Mutating a minibinder against a Flavobacteriaceae dehydratase

The binder covered a patch of 3-hydroxyacyl-[acyl-carrier-protein] dehydratase from Flavobacteriaceae where helices, a strand and loops met. This surface combined nonpolar side chains, charged residues and backbone groups available for hydrogen bonding.

Target sequence: MLTDFYQTERYQLHEGVLNATVKLNPQHDIFKGHFPNNPVMPGVCMLQIFKELSEQGLNKKLFIKECSNVKFMALINPETHSVLDIVIGISETEEGFKIKASATFDTITALKVSALLREQL

Starting binder, 73 residues: DDDDESEIEIEIEDIGGLGLVEVKVRRGGTYILVVYIRKSKFNEKSKEALEKAKKFSIDNLIKILIKLILASA

Predicted structure:
């Protein structure tokens, strides 16, 4: 869905903790629509990235059932800060995969979220 | 219907003279998503799609909202 939006530059999943570095494409059409001359990473795109990284680590097709504890703490301008460090804690439960995810640029945490992902059958 | 405590609500507001529509997705007292869409790209079909999608998952809402952002490019 997010074709050419980002590239994963570093990726590892160890003991339920996913660590990744992604590089955003500031020339992507999403940033032209959000917003002309003032590109800002949309929160919905960040959630989609968290899901896609989790799918890769778990080798499963997933969907985001629910989100909670969403905190938007800083805006991400992909022209200024195109490299994001992502940490996702993943726990398997009876209801699916619960994740706690954050995205950081430099030392600034821009977004934290808790979500329930489920396998797409 | 029966999922009142889990119900997703979609609030849509015309942002005055900016040519934007603010779409807020809320669950209970918590806002999950806030998105701004070019008003010219947001219509009754968009509103109907969001209302239908909210009954299934946050994932479906995200897909629609991303498509609306792309249409604004």
């Amino acid at each position: 869905m997010l074709t050419d939006f980002y590239q994963t530059e570093r990726y590892q999943l160890h003991e339920g903790v996913l660590n990744a570095t992604v590089k955003l494409n500031p020339q992507h059409d999403i940033f032209k629509g959000h917003f002309p001359n003032n590109p800002v990473m949309p929160g919905v795109c960040m959630l989609q990235i968290f899901k896609e990284l989790s799918e890769q680590g778990l080798n499963k097709k997933l969907f985001i059932k629910e989100c909670s504890n969403v905190k938007f703490m800083a805006l991400i301008n992909p022209e200024t800060h195109s490299v994001l460090d992502i940490v996702i804690g993943i726990s398997e439960t009876e209801e699916g995969f619960k994740i706690k995810a954050s995205a950081t640029f430099d030392t600034i945490t821009a977004l934290k979220v808790s979500a329930l992902l489920r396998e797409q059958l | 219907d029966d999922d009142d405590e889990s119900e997703i609500e979609i609030e849509i507001e015309d942002i005055g003279g900016l040519g934007l529509v603010e779409v807020k997705v809320r669950r209970g007292g918590t806002y999950i998503l806030v998105v701004y869409i070019r008003k010219s790209k947001f219509n009754e079909k968009s509103k109907e799609a969001l209302e239908k999608a909210k009954k299934f998952s946050i994932d479906n809402l995200i897909k629609i909202l991303i498509k609306l952002i792309l249409a604004s490019a």

Initially, the binder's third helix laid Ile62, Leu65 and Ile66 against target Val44, while its Asp59 formed a salt bridge with target Lys51. From the third strand, binder Leu33 met target Val44 and Leu47. All structures here were predicted, and every change in binding was computed from them rather than measured. Each candidate was built on the baseline, the best design up to that point.

Candidate 1 carried Arg26→Phe, Leu33→Phe and Ile69→Leu, and the modelled interface improved. Binder Phe33 retained target Val44 and Leu47 and also reached Phe72, suggesting that the ring filled this nonpolar area more fully. Leu69, like isoleucine, rested on target Ile30, His34 and Pro42, and position 26 had no stable partner either way. Although binder residues 56 to 58 lost some contacts, all three mutations entered the baseline.

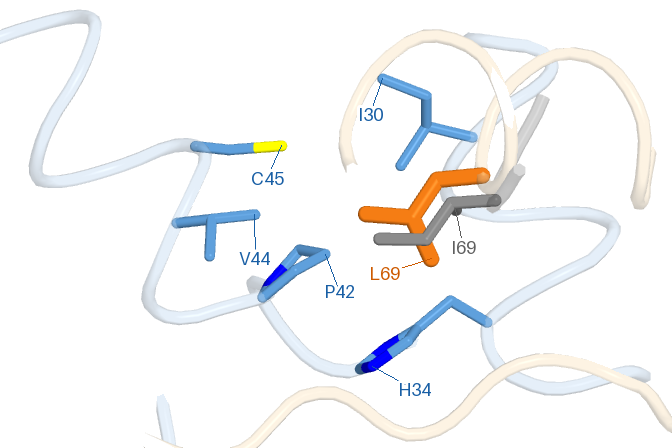
Ile69→Leu beside target Ile30, His34 and Pro42, with the old side chain gray, the new one orange and target residues blue. These views use one predicted model apiece and draw its polar contacts as dashes; a bond that most other predictions lack is treated as absent in the text.

Candidate 2, with Ile32→Leu and Val34→Ala, left the modelled interface essentially unchanged. Binder Leu32 kept target Cys67 and added Val70, to no evident benefit. Neither valine nor alanine at position 34 engaged the target consistently. The baseline was retained.

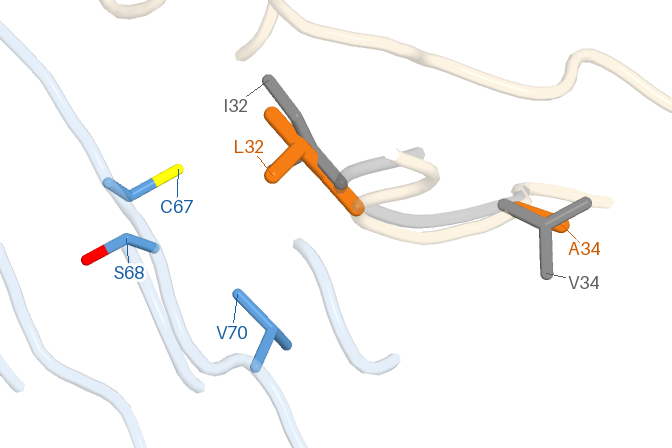
Ile32→Leu and Val34→Ala with target Cys67, Ser68 and Val70.

Ile58→His and Asp59→Met, in candidate 3, were expected to reduce affinity greatly. At the start of the third helix, Ile58 had leaned on target Ile64, while Asp59 had paired with target Lys51 and hydrogen-bonded to the Ile64 backbone. Methionine has no charge to offer the lysine, a plausible cost, but the candidate could not be placed reliably and was dropped.

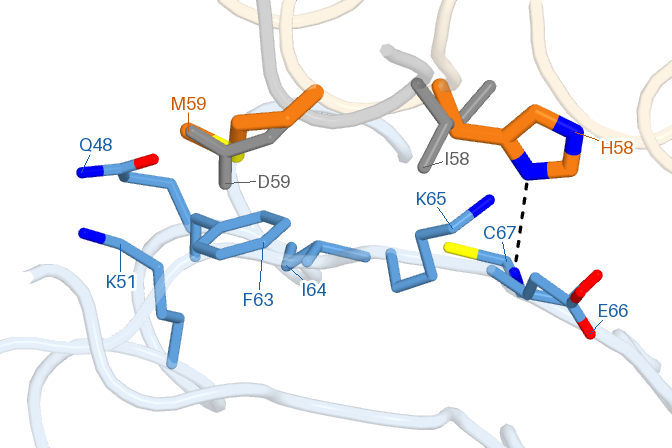
Ile58→His and Asp59→Met near target Lys51, Phe63 and Ile64.

With Ile58→Leu, Leu69→Gly and Leu70→Ala in candidate 4, the modelled interface deteriorated severely, and no dependable binding geometry emerged. Both original leucines had covered target Ile30, with Leu69 also reaching His34 and Pro42. Shortening them removed nonpolar surface, and glycine may have loosened the helix. The share owed to position 58 was unclear.

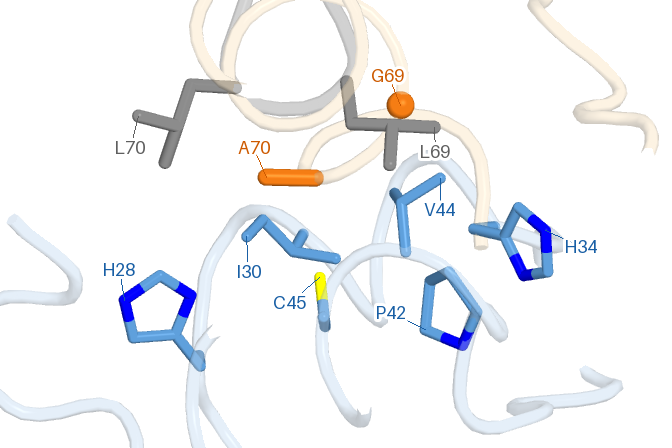
Leu69→Gly and Leu70→Ala, laid onto the earlier design's pose, near target Ile30, His34 and Pro42.

Candidate 5 combined Arg27→Gln with Ile37→Leu and was expected to enhance affinity. In the baseline, Arg27 on the binder's second strand had sat near the similarly positive target Lys65. Glutamine removed that likely repulsion, hydrogen-bonded to the backbone of target Lys65 and Cys67, and lay against Glu66. Position 37 made no lasting contact, so Gln27 seemed the likelier cause. Both were carried forward.

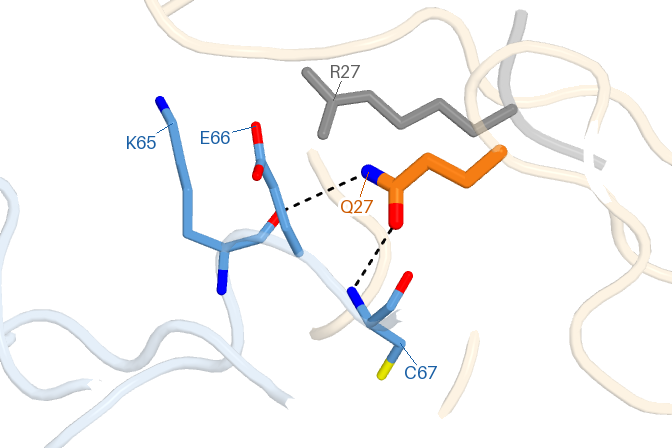
Arg27→Gln alongside target Lys65, Glu66 and Cys67.

Candidate 6 introduced Gln27→Tyr and Ser72→Leu, and the modelled interface deteriorated sharply. Tyr27 still met target Glu66 but lost the backbone hydrogen bonds, probably because its ring could not position a polar group as glutamine had. Near the end of the third helix, Leu72 gave up serine's faint contact with target Gly33. Neither mutation was kept.

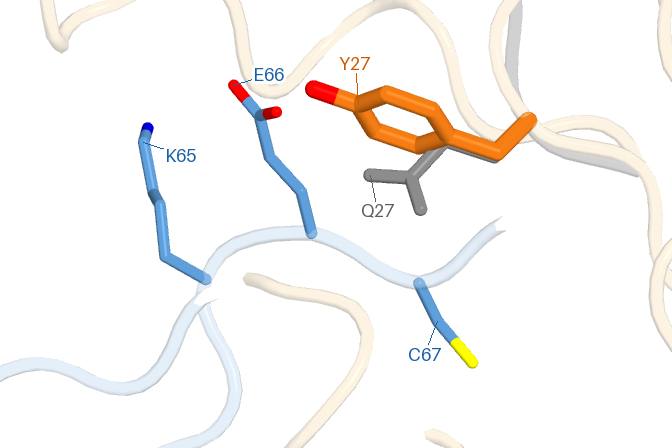
Gln27→Tyr alongside target Lys65, Glu66 and Cys67.

For candidate 7, Ile32→Pro and Leu69→Met were expected to reduce affinity substantially. Pro32 left target Cys67 and only grazed Phe72, while Met69 held target His34 and Pro42 but lost Ile30. Proline may have distorted the strand, and unbranched methionine may have fitted less snugly than leucine. The baseline stood.

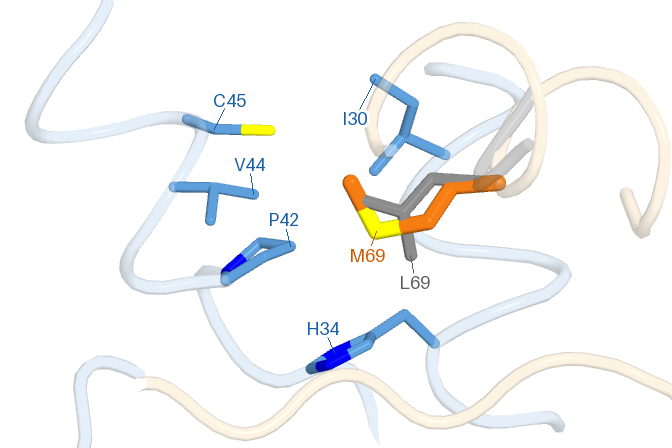
Leu69→Met among target Ile30, His34 and Pro42.

Asp4→Asn and Ile66→Pro made up candidate 8, whose modelled interface deteriorated. Neutralizing Asp4 in the binder's first helix removed a salt bridge to target Arg118. Pro66 kept target Leu2 and Val44 and exchanged Gln48 for Cys45, but proline lacks the backbone hydrogen-bond donor that a helix uses. Either effect could have outweighed the contacts gained by binder Ile62 and Leu70.

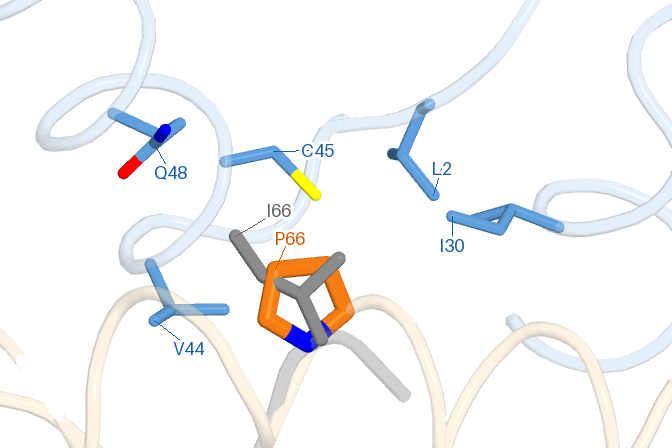
Ile66→Pro facing target Leu2, Val44, Cys45 and Gln48.

In candidate 9, Glu5→Lys, Ile58→Tyr and Asp59→Trp made the modelled interface deteriorate markedly. Binder position 5 lost its salt bridge to target Lys65. Trp59 lay against target Lys51 and Phe63 without aspartate's charge pairing or the hydrogen bonds to Ile64. Tyr58 spread across target Ile64, Glu66 and Cys67, but bulk apparently could not replace the polar interactions.

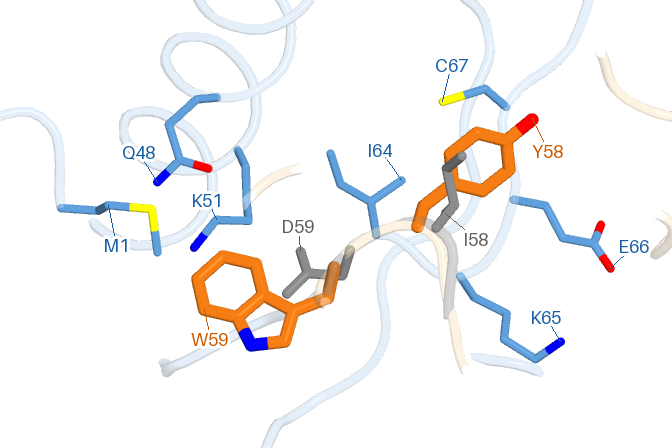
Asp59→Trp and Ile58→Tyr with target Lys51, Ile64, Glu66 and Cys67.

Candidate 10 paired Ile58→Leu with Leu69→Ala and was expected to reduce affinity. Leu58 stayed on target Ile64 and traded Lys65 for Glu66 and Cys67. Ala69 no longer reached target Ile30, His34 or Pro42. That vacated patch seemed the likelier problem, and new contacts with target Met1 did not rescue the candidate.

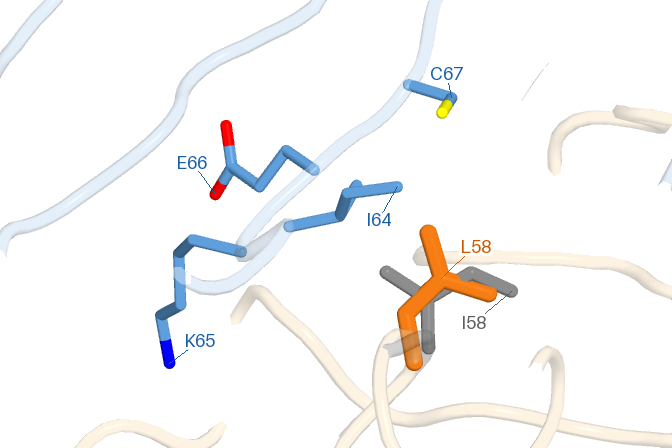
Ile58→Leu against the target strand from Ile64 to Cys67.

Val35→Tyr and Lys63→Trp, in candidate 11, were expected to reduce affinity by a wide margin. Tyr35 kept target Val44 and added His34 and Pro42. Trp63 removed a positive charge near target Lys51 and met Met1 and Gln48. These apparently favorable contacts did not explain the result, and both mutations were discarded.

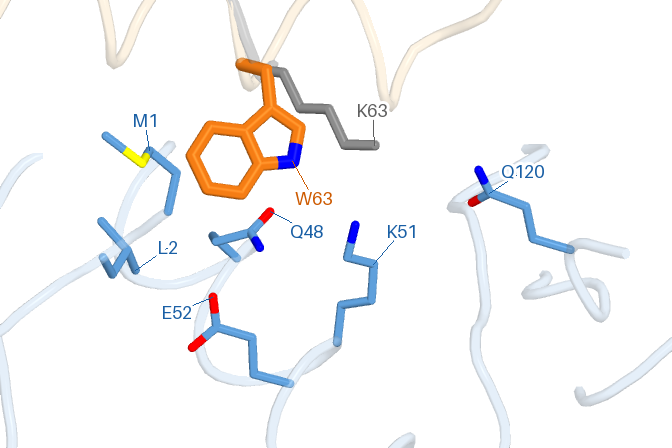
Lys63→Trp near target Met1, Gln48 and Lys51.

The modelled interface of candidate 12, bearing Phe33→His and Arg38→Leu, deteriorated. His33 retained target Val44 and Phe72, adding Gly43 and a hydrogen bond to the Val44 backbone, but lost Leu47. A polar ring perhaps suited this nonpolar area less well. Arg38 had only brushed target Gly33 and Pro36, and leucine brushed Gly33 alone.

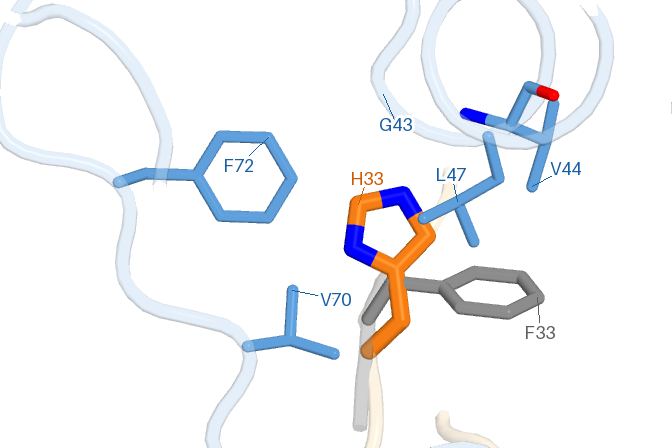
Phe33→His among target Gly43, Val44, Leu47 and Phe72.

Candidate 13 contained Phe33→Ile and Asp59→Ser, which together were expected to reduce affinity. Of the ring's target partners, Ile33 kept only Leu47. Ser59 still hydrogen-bonded to the backbone of target Ile64 but could not form the Lys51 salt bridge. Either loss may have mattered, despite gains at binder positions 57, 58 and 62, and the baseline remained.

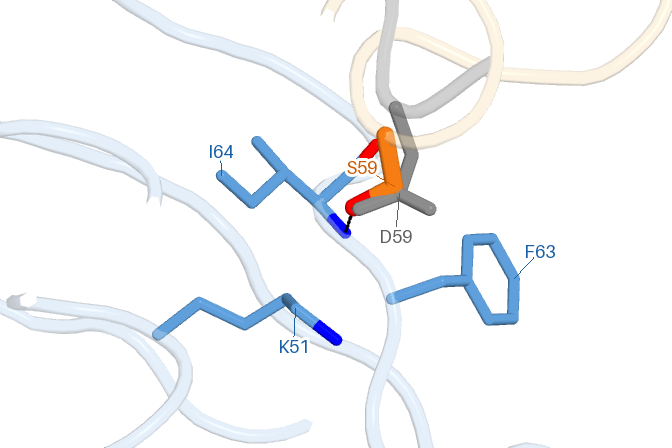
Asp59→Ser beside target Lys51, Phe63 and Ile64.

After Leu20→Asp and Leu65→Phe in candidate 14, the modelled interface deteriorated drastically. Binder Leu20 had contacted target Phe35, and Leu65 had contacted target Val44. A charge beside the aromatic ring, or crowding at the valine, could have been responsible, but the predicted placement was too uncertain to tell.

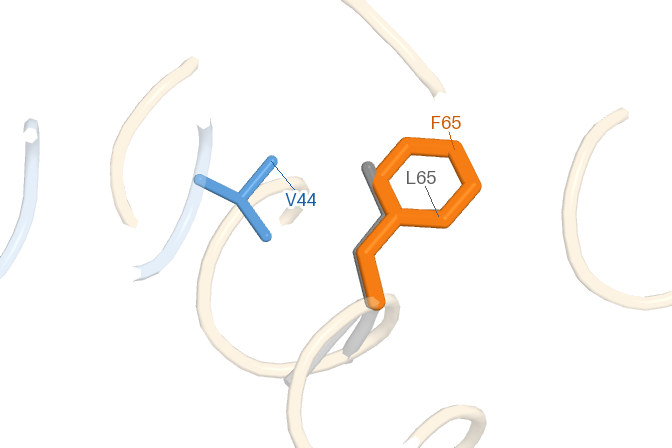
Leu65→Phe next to target Val44.

Asp4→Glu, Glu5→His and Ile32→Glu left the expected affinity of candidate 15 about level. The binder's first helix lost its salt bridges to target Arg118 and Lys65, and Glu32 merely skimmed target residues 67 to 70. Binder Ile58 gained target Glu66 and Cys67, so those bridges were apparently either dispensable or compensated. None of the mutations was adopted.

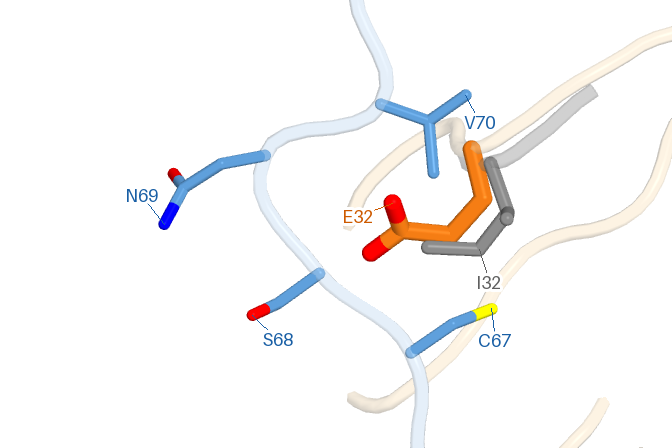
Ile32→Glu along target Cys67, Ser68, Asn69 and Val70.

With Val34→Pro and Leu70→Val in candidate 16, the modelled interface improved. Pro34 settled against target Phe72, where valine had found no stable partner, and the shorter Val70 preserved contact with target Ile30. Proline rings often sit well against aromatic ones, which may have outweighed the contacts lost at binder positions 58, 59 and 62. This candidate became the baseline.

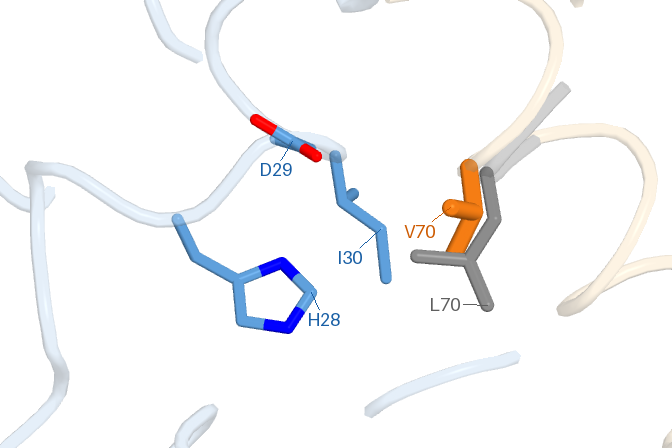
Leu70→Val near target His28, Asp29 and Ile30.

Candidate 17, carrying Ile62→Phe and Ser72→His, was expected to reduce affinity. Phe62 kept target Val44 and added Leu47 and Ile64, while His72, like serine, only grazed target Gly33. Binder Pro34, however, lost target Phe72, suggesting that extra bulk on the helix shifted the binder's strand. The baseline was kept.

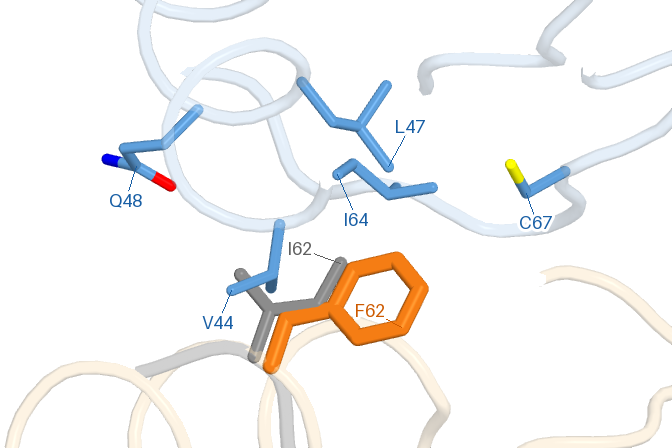
Ile62→Phe among target Val44, Leu47 and Ile64.

Candidate 16 was the best design overall, with a modelled interface greatly improved over the start. It had accumulated Arg26→Phe, Arg27→Gln, Leu33→Phe, Val34→Pro, Ile37→Leu, Ile69→Leu and Leu70→Val.

Final sequence: DDDDESEIEIEIEDIGGLGLVEVKVFQGGTYIFPVYLRKSKFNEKSKEALEKAKKFSIDNLIKILIKLLVASA

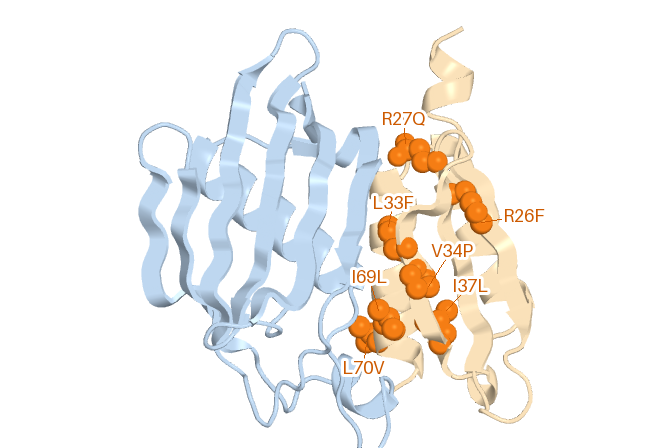
The final complex, with the target pale blue, the binder pale orange and side chains differing from the start as orange spheres.

Because mutations always came in groups, preferences at single positions remained inferences. Along the target strand from Phe63 to Cys67, the predictions favored well-placed polar groups: glutamine at binder position 27 to bond with the backbone, and aspartate at 59 to do likewise while pairing with target Lys51. Elsewhere they favored fitted nonpolar side chains. These were phenylalanine at 33 across target Val44, Leu47 and Phe72, proline at 34 against target Phe72, and leucine at 69 across target Ile30, His34 and Pro42. Binder Leu20, Val35, Ile58, Ile62, Ile66 and Val70 supplied further packing, and position 32 tolerated leucine or glutamate.

The predictions disfavored designs that shortened position 69, removed the charge at 59, added one at 20 or placed proline at 32 or 66. They also went against designs with larger aromatic residues at 27, 35, 58, 59, 62, 63 or 65, even when those rings reached more of the target.